Engineer: The target is a probable nicotinate-nucleotide adenylyltransferase from Pseudomonadota: MKIGILGGTFDPPHIGHLNISLEAIKKFQLNKVIWLITKKNPLKKKNSMDDVFHRIKLCNEFVKKNKNIIKIQYTEEKTGSNFLFDNIGYIIKKSVNHNYYFIMGADSFVKFNQWKKYNEILNKLSIIVINRPEFSIKSLNSIAAKKLEKYKSLNLVSKDKQHRWYFLSTKGMNVSSSKIKKTVNAN

The starting binder is a nanobody, numbered sequentially along its chain: EVQLLESGGGEVQPGGSLRLSCAASGFTFSDSNMSWYRQAPGKQREWVSIILMFDITFYAESVKGRFTISRDNAKNTLYLQMSSLRAEDTAVYYCARIPRFTSAPPPNDKVDYWGQGTLVTVKP

Predicted structure:
Amino acid sequence: MKIGILGGTFDPPHIGHLNISLEAIKKFQLNKVIWLITKKNPLKKKNSMDDVFHRIKLCNEFVKKNKNIIKIQYTEEKTGSNFLFDNIGYIIKKSVNHNYYFIMGADSFVKFNQWKKYNEILNKLSIIVINRPEFSIKSLNSIAAKKLEKYKSLNLVSKDKQHRWYFLSTKGMNVSSSKIKKTVNAN
Amino acid sequence: EVQLLESGGGEVQPGGSLRLSCAASGFTFSDSNMSWYRQAPGKQREWVSIILMFDITFYAESVKGRFTISRDNAKNTLYLQMSSLRAEDTAVYYCARIPRFTSAPPPNDKVDYWGQGTLVTVKP
Repeated sequence: MKIGILGGTFDPPHIGHLNISLEAIKKFQLNKVIWLITKKNPLKKKNSMDDVFHRIKLCNEFVKKNKNIIKIQYTEEKTGSNFLFDNIGYIIKKSVNHNYYFIMGADSFVKFNQWKKYNEILNKLSIIVINRPEFSIKSLNSIAAKKLEKYKSLNLVSKDKQHRWYFLSTKGMNVSSSKIKKTVNAN
Repeated sequence: EVQLLESGGGEVQPGGSLRLSCAASGFTFSDSNMSWYRQAPGKQREWVSIILMFDITFYAESVKGRFTISRDNAKNTLYLQMSSLRAEDTAVYYCARIPRFTSAPPPNDKVDYWGQGTLVTVKP
């Protein structure tokens, strides 16, 4: 199966989380998307397990009519880590017979280089970057985009086992690596 | 060019039913988030319902259980089936295209495109 992973606080879950998931499902023909809940919420001074359980309940209620395509998971208690790199690894190890895709918005990709082992995440799964208004140029010129440029793909279907990252525009068009190089050189 | 053309408005008795249509053109309709809004006389335009890809739907509390949003992707047409109509449902109803990456039904100035509206009057 093809499985997407969308990390976030989901506090609360909203239509935007669903929109990103549905765009990835359509473009990559995913069978489902896992909403991977993080314990930390940067908008709160303290984070408790009661708060995590509440967010899990909210997510399950929010997607209750779509449980065939959206699954809710929280793995940080099992891994002993709050880093997405470690928790994504745990999910993949439990079910190795699937093709995994990490889904993130372009706004998150701008700062992706600040994530634990960001330059190693393609050893585990491919990355789908969903464009957000105002973030196309920033995300395509980010440190992560430059570091991972050789793994960028314009083709949404790959026949090899090399993990890639993909950029999906608001109209579903990919932005080529040639366009990124032209923009940098023109400056 | 994006065009949204509503039809199906009219007068109806309380408890009656009405079906609104919105013919859409100029974009990939099946991939779009589509919505109905309404504006009662002297009130601000308010969100009514939204339909996402895979026909996933959400409703304002005031219309849940009475209104059904749907679409026909082969005909590029959005629908609003209204039933159990009440006097407070009297409004101009607007078809709208919503940005793909909205976190909530957007405020009026953040809607991508509006239709011209169709008037629904529920008689007292």

Analyst: Every structure and binding outcome discussed here comes from computational prediction rather than measurement.

Engineer: With S30Y in CDR1, would the binder hold the target more firmly?

Analyst: No, the predicted hold is less firm. A small polar serine gives way to a bulky aromatic ring. Neither version can be placed reliably on the target, so no contact explains the drop. The starting design remains the parent sequence, the best so far and the basis for the next swap.

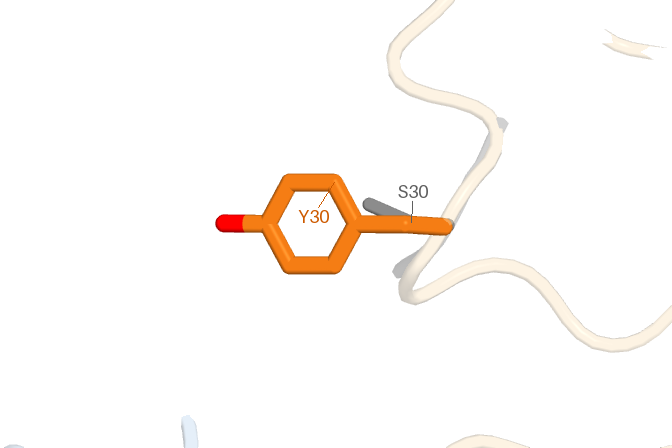
S30Y, with the old binder laid onto the new pose, shows the old side chain in gray and the new in orange, with no target residue (blue in close-ups) near enough to draw. Here and below, any dashes link polar atoms that lie close in one sampled model; the description keeps to bonds found in a majority of the models.

Engineer: Should the S103G variant, in CDR3, bind worse than the parent sequence?

Analyst: Yes, it is expected to bind worse. Glycine removes a hydroxyl and frees the backbone, which might loosen the loop, but the binder's placement is too uncertain to support that idea. S103 stays.

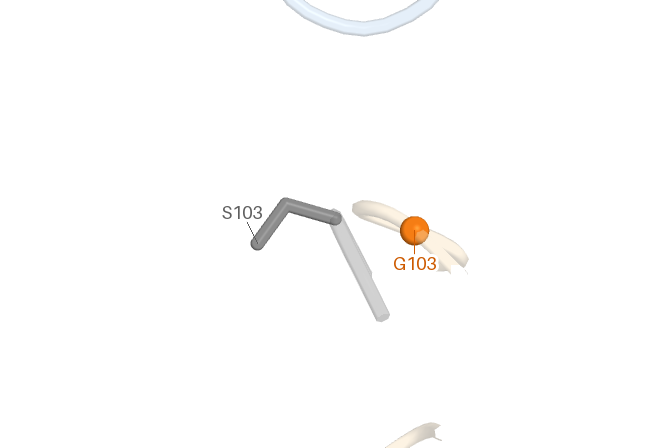
S103G, with the old binder laid onto the new pose and no target residue close enough to draw.

Engineer: Does M53Y, in CDR2, outperform the parent sequence?

Analyst: No, it underperforms in predicted binding. Tyrosine replaces a flexible chain with a broad, rigid ring. There are no trustworthy contacts to compare, and the swap is dropped.

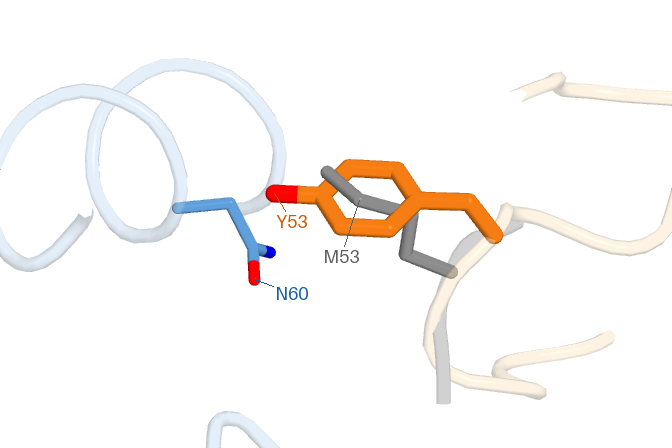
M53Y near target N60, with the old binder laid onto the new pose.

Engineer: Does F54R, next door, reduce the binder's hold?

Analyst: Yes, the modelled hold is reduced. A hydrophobic ring becomes a positively charged side chain, which is generally costly to bury. With the docking still unsettled, that is only a possible cause. F54 stays.

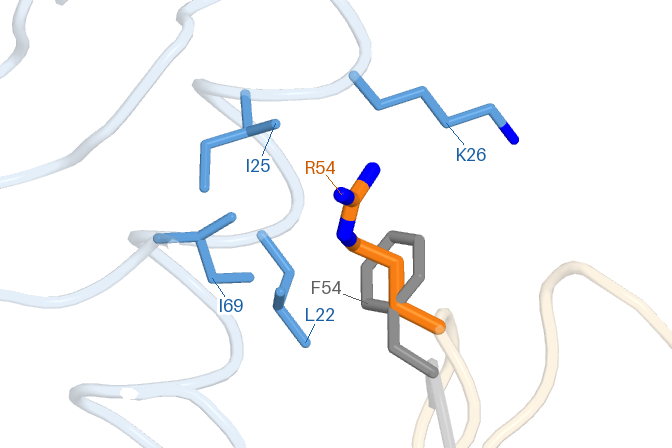
F54R with target L22, I25, K26 and I69.

Engineer: True or false: L52W, also in CDR2, changes binding very little.

Analyst: False; predicted binding deteriorates. Tryptophan is still hydrophobic but much larger, so size may be the problem, though neither model is reliable enough to show a clash. L52 stays.

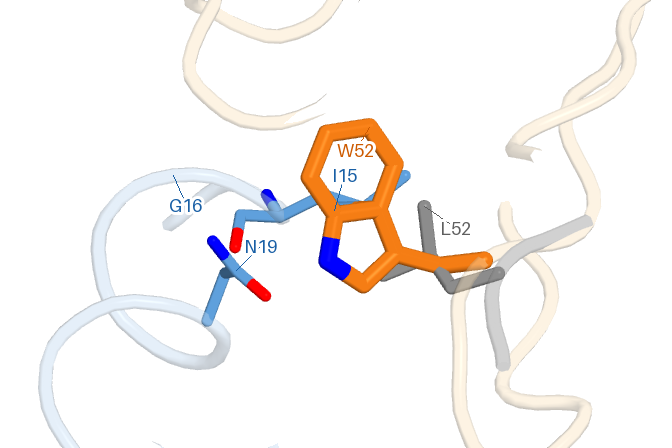
L52W with target I15, G16 and N19, the old binder laid onto the new pose.

Engineer: Would F101G, in CDR3, give a firmer hold?

Analyst: No, the computed hold is weaker. The swap deletes an aromatic side chain and adds flexibility. What the ring touches, if anything, cannot be established in this background. F101 stays.

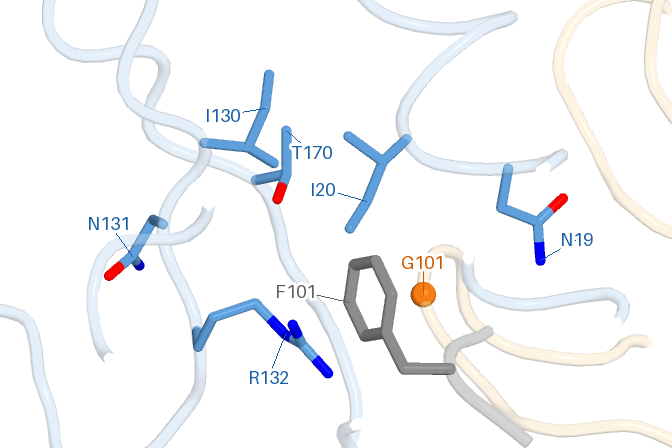
F101G with target N19, I20, I130, N131, R132 and T170.

Engineer: Should we expect the M53W variant to bind worse than the parent sequence?

Analyst: Yes, it is predicted to bind worse. Again there are no dependable contacts, but both tyrosine and tryptophan fall behind methionine, suggesting that large rings do not suit binder position 53. The parent sequence is unchanged.

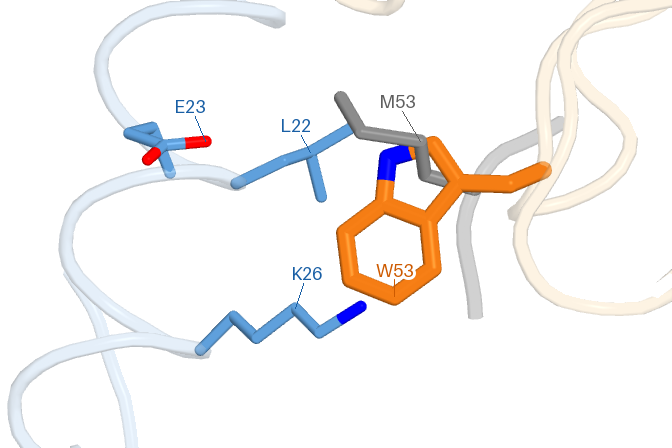
M53W with target L22, E23 and K26.

Engineer: Does the M53L variant beat the parent sequence at binding?

Analyst: Yes, it comes out ahead in the prediction. The binder now takes a well-defined position, with its L53 against L22, E23 and K26 on a target helix. Leucine can meet both the target's leucine and the hydrocarbon stems of its glutamate and lysine. Being less flexible than methionine and smaller than the aromatics, it plausibly fits this surface better. This variant becomes the parent sequence.

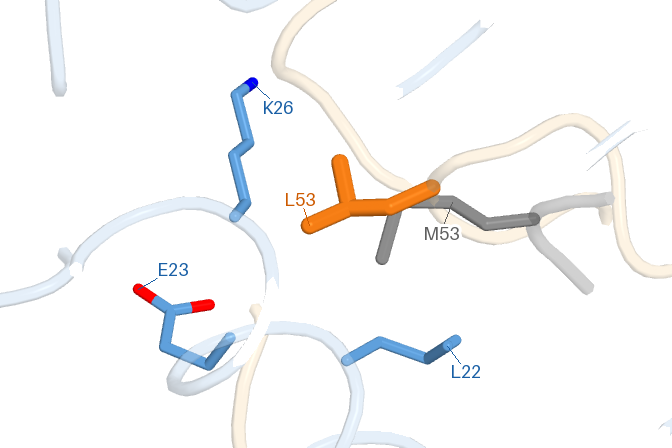
M53L with target L22, E23 and K26.

Engineer: Does I56V, in CDR2, loosen the hold?

Analyst: No, the predicted hold is about the same. Binder I56 touches target L22, while V56, in a shifted pose, touches both L18 and L22. The backbone of binder S103 gains a hydrogen bond to target H14, and binder R100 loses contact with target M173. These changes may offset one another. The parent sequence keeps I56.

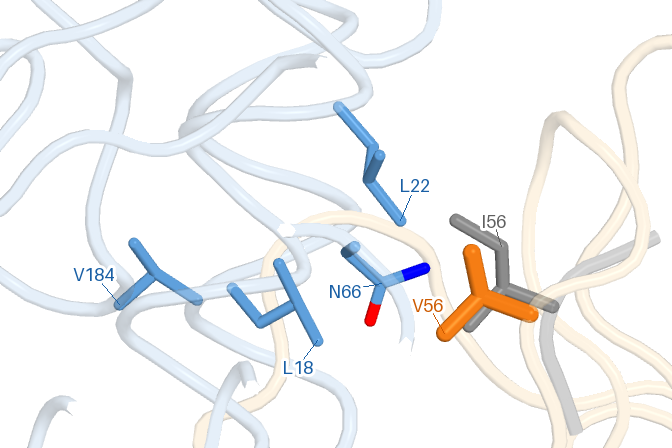
I56V with target L18, L22, N66 and V184.

Engineer: True or false: R100S, in CDR3, makes little difference to binding.

Analyst: False; computed binding deteriorates sharply. Binder R100 forms a salt bridge with target E23 and lies against E23, T170 and M173. With serine, the binder no longer has a reliable placement. Serine has neither arginine's charge nor its reach, and losing both probably accounts for the fall. R100 stays.

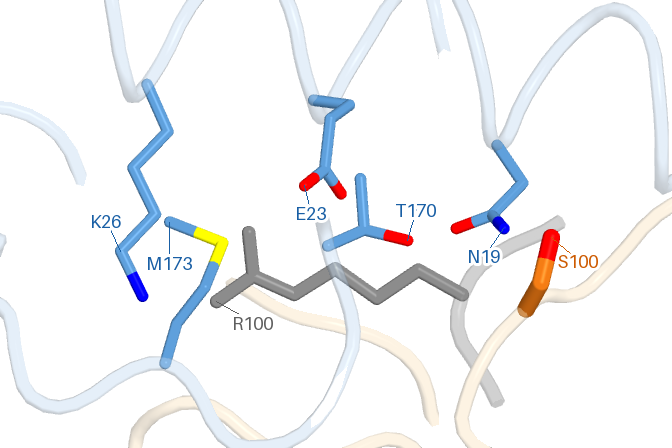
R100S, with the variant laid onto the earlier design's pose, beside target N19, E23, K26, T170 and M173.

Engineer: With P106L, further along CDR3, would the binder grip more firmly?

Analyst: Yes, far more firmly, as modelled. Binder P106 has no consistent contact with the target, whereas L106 rests against target I15. The pose shifts too: binder L52 reaches target L18 and binder F101 reaches target S169, while binder R100 leaves target M173.

Pairing leucine with isoleucine buries hydrophobic surface, and removing proline's backbone constraint may help the loop settle. This swap cannot separate those effects. The parent sequence now carries M53L and P106L.

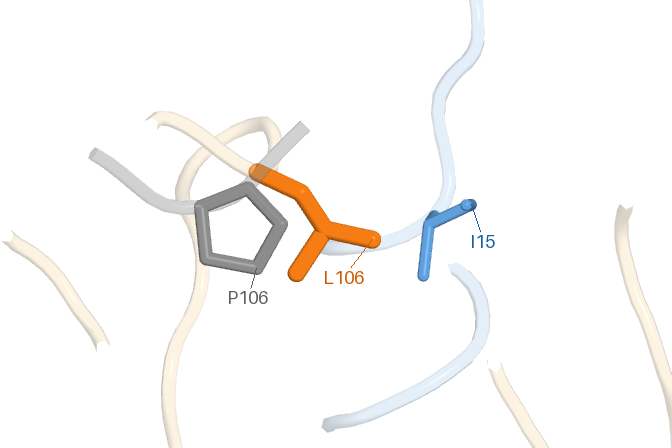
P106L with target I15.

Engineer: Should the L52Y variant bind worse than this parent sequence?

Analyst: Yes, it is predicted to bind far worse. Binder L52 sits against a hydrophobic patch made of target I15, L18 and L22, and with tyrosine the docking becomes uncertain. Together with the earlier tryptophan result, this suggests a space that fits leucine but not a large ring. L52 stays.

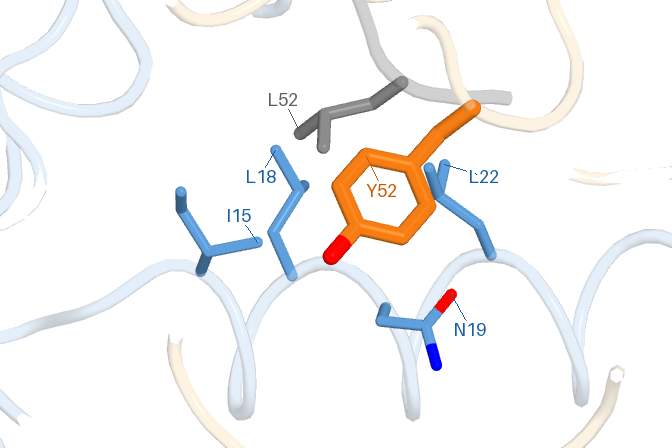
L52Y with target I15, L18, N19 and L22.

Engineer: Does F101G, made in the current parent sequence, outperform it?

Analyst: No, its computed binding falls far short. Binder F101 contacts target E23, I130, L168, S169 and T170, spanning the helix and the nearby strands and loop. G101 offers only a backbone hydrogen bond to target E23. The pose shifts and binder R100 gains contact with target T170, but that apparently cannot replace the surface the ring buries. Glycine loses in both backgrounds, and F101 stays.

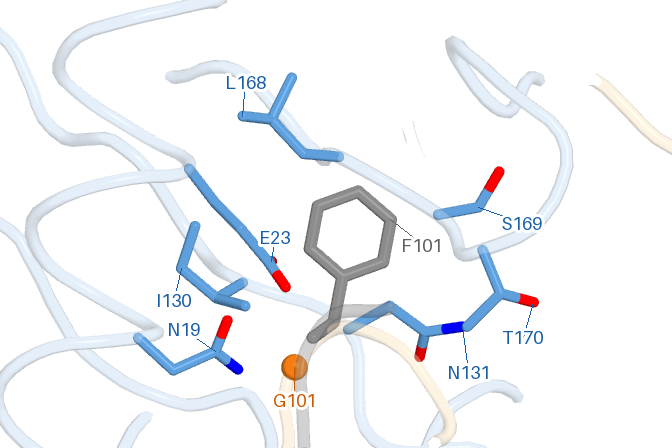
F101G with target N19, E23, I130, N131, L168, S169 and T170.

Engineer: Does N33Y, in CDR1, weaken the hold?

Analyst: Yes, the predicted hold weakens. Binder N33 hydrogen-bonds to target N19. Y33 instead leans against N19 and hydrogen-bonds to target E23, while binder L52 loses touch with target L18. The larger residue makes new contacts, but seemingly at the expense of better ones. N33 stays.

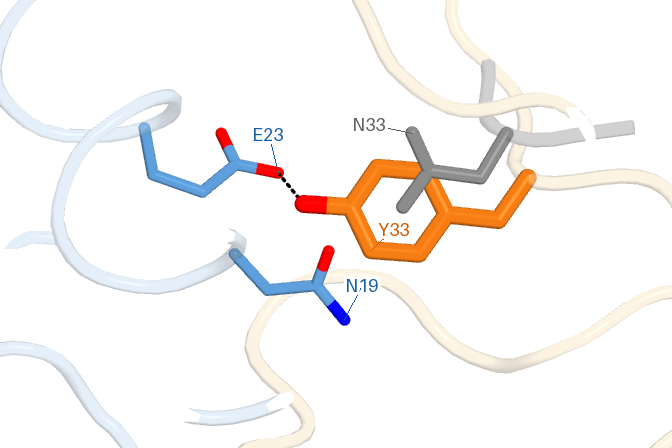
N33Y with target N19 and E23.

Engineer: True or false: L53V leaves binding much as it is in the parent sequence.

Analyst: False; modelled binding declines. Binder L53 touches target L22, E23 and K26, but V53 keeps only L22. Valine is one carbon shorter and probably cannot reach across the helix surface. Since methionine and the aromatics also fare less well, shape seems to matter beyond hydrophobicity. L53 stays.

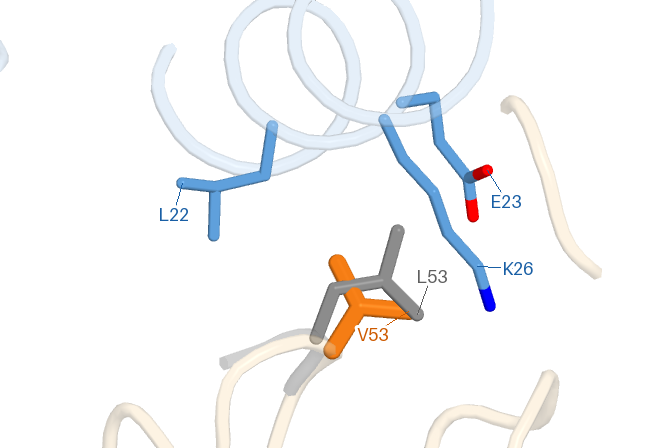
L53V with target L22, E23 and K26.

Engineer: Would T102S, in CDR3, make the hold firmer?

Analyst: No, it is expected to be about as firm as before. Binder T102 and S102 both hydrogen-bond to target N19 through the backbone, which likely explains why losing a methyl group matters little. The parent sequence keeps T102.

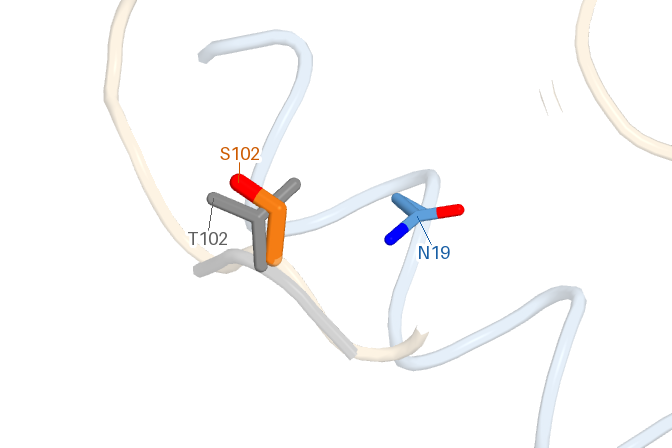
T102S with target N19.

Engineer: Which design ranks best overall?

Analyst: The variant carrying M53L and P106L. Its predicted binding is far better than the start's, and its interface is modelled with moderate confidence. Its sequence is: EVQLLESGGGEVQPGGSLRLSCAASGFTFSDSNMSWYRQAPGKQREWVSIILLFDITFYAESVKGRFTISRDNAKNTLYLQMSSLRAEDTAVYYCARIPRFTSAPLPNDKVDYWGQGTLVTVKP

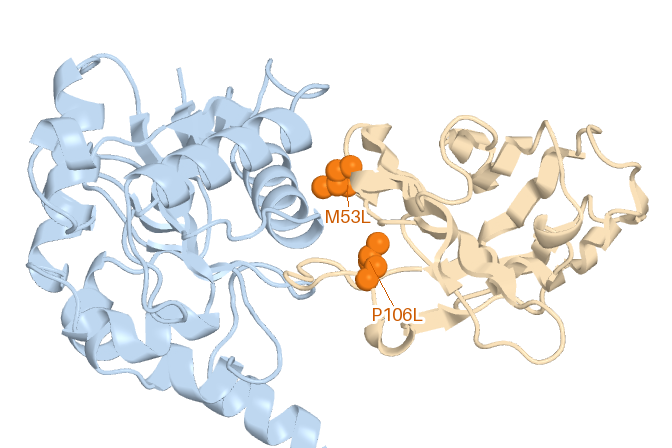
The whole final complex, with the target pale blue, the binder pale orange, and the side chains changed by M53L and P106L as orange spheres.

Engineer: What does this target want from a binder?

Analyst: The predictions favor closely fitted hydrophobic side chains along the target helix from I15 to K26. Leucine is the best residue tried at three binder positions: 52, against target I15, L18 and L22; 53, against target L22, E23 and K26; and 106, against target I15. Binder F54 extends the cover over target L22, I25 and K26, while the ring of binder F101 links target E23 to the patch around I130 and L168. Binder W47, F58 and P105 also make contact, though no swap tests them.

Around that core, they favor matched polar partners: binder R100 for a salt bridge with target E23, and the compact binder N33 for a hydrogen bond with target N19. Target K26 takes a backbone hydrogen bond from binder S30 and an untested salt bridge from binder D31.

The conservative swaps I56V and T102S are tolerated. The predictions disfavor large rings at binder positions 30, 33, 52 and 53, valine at 53, arginine at 54, serine at 100, and glycine at 101 or 103.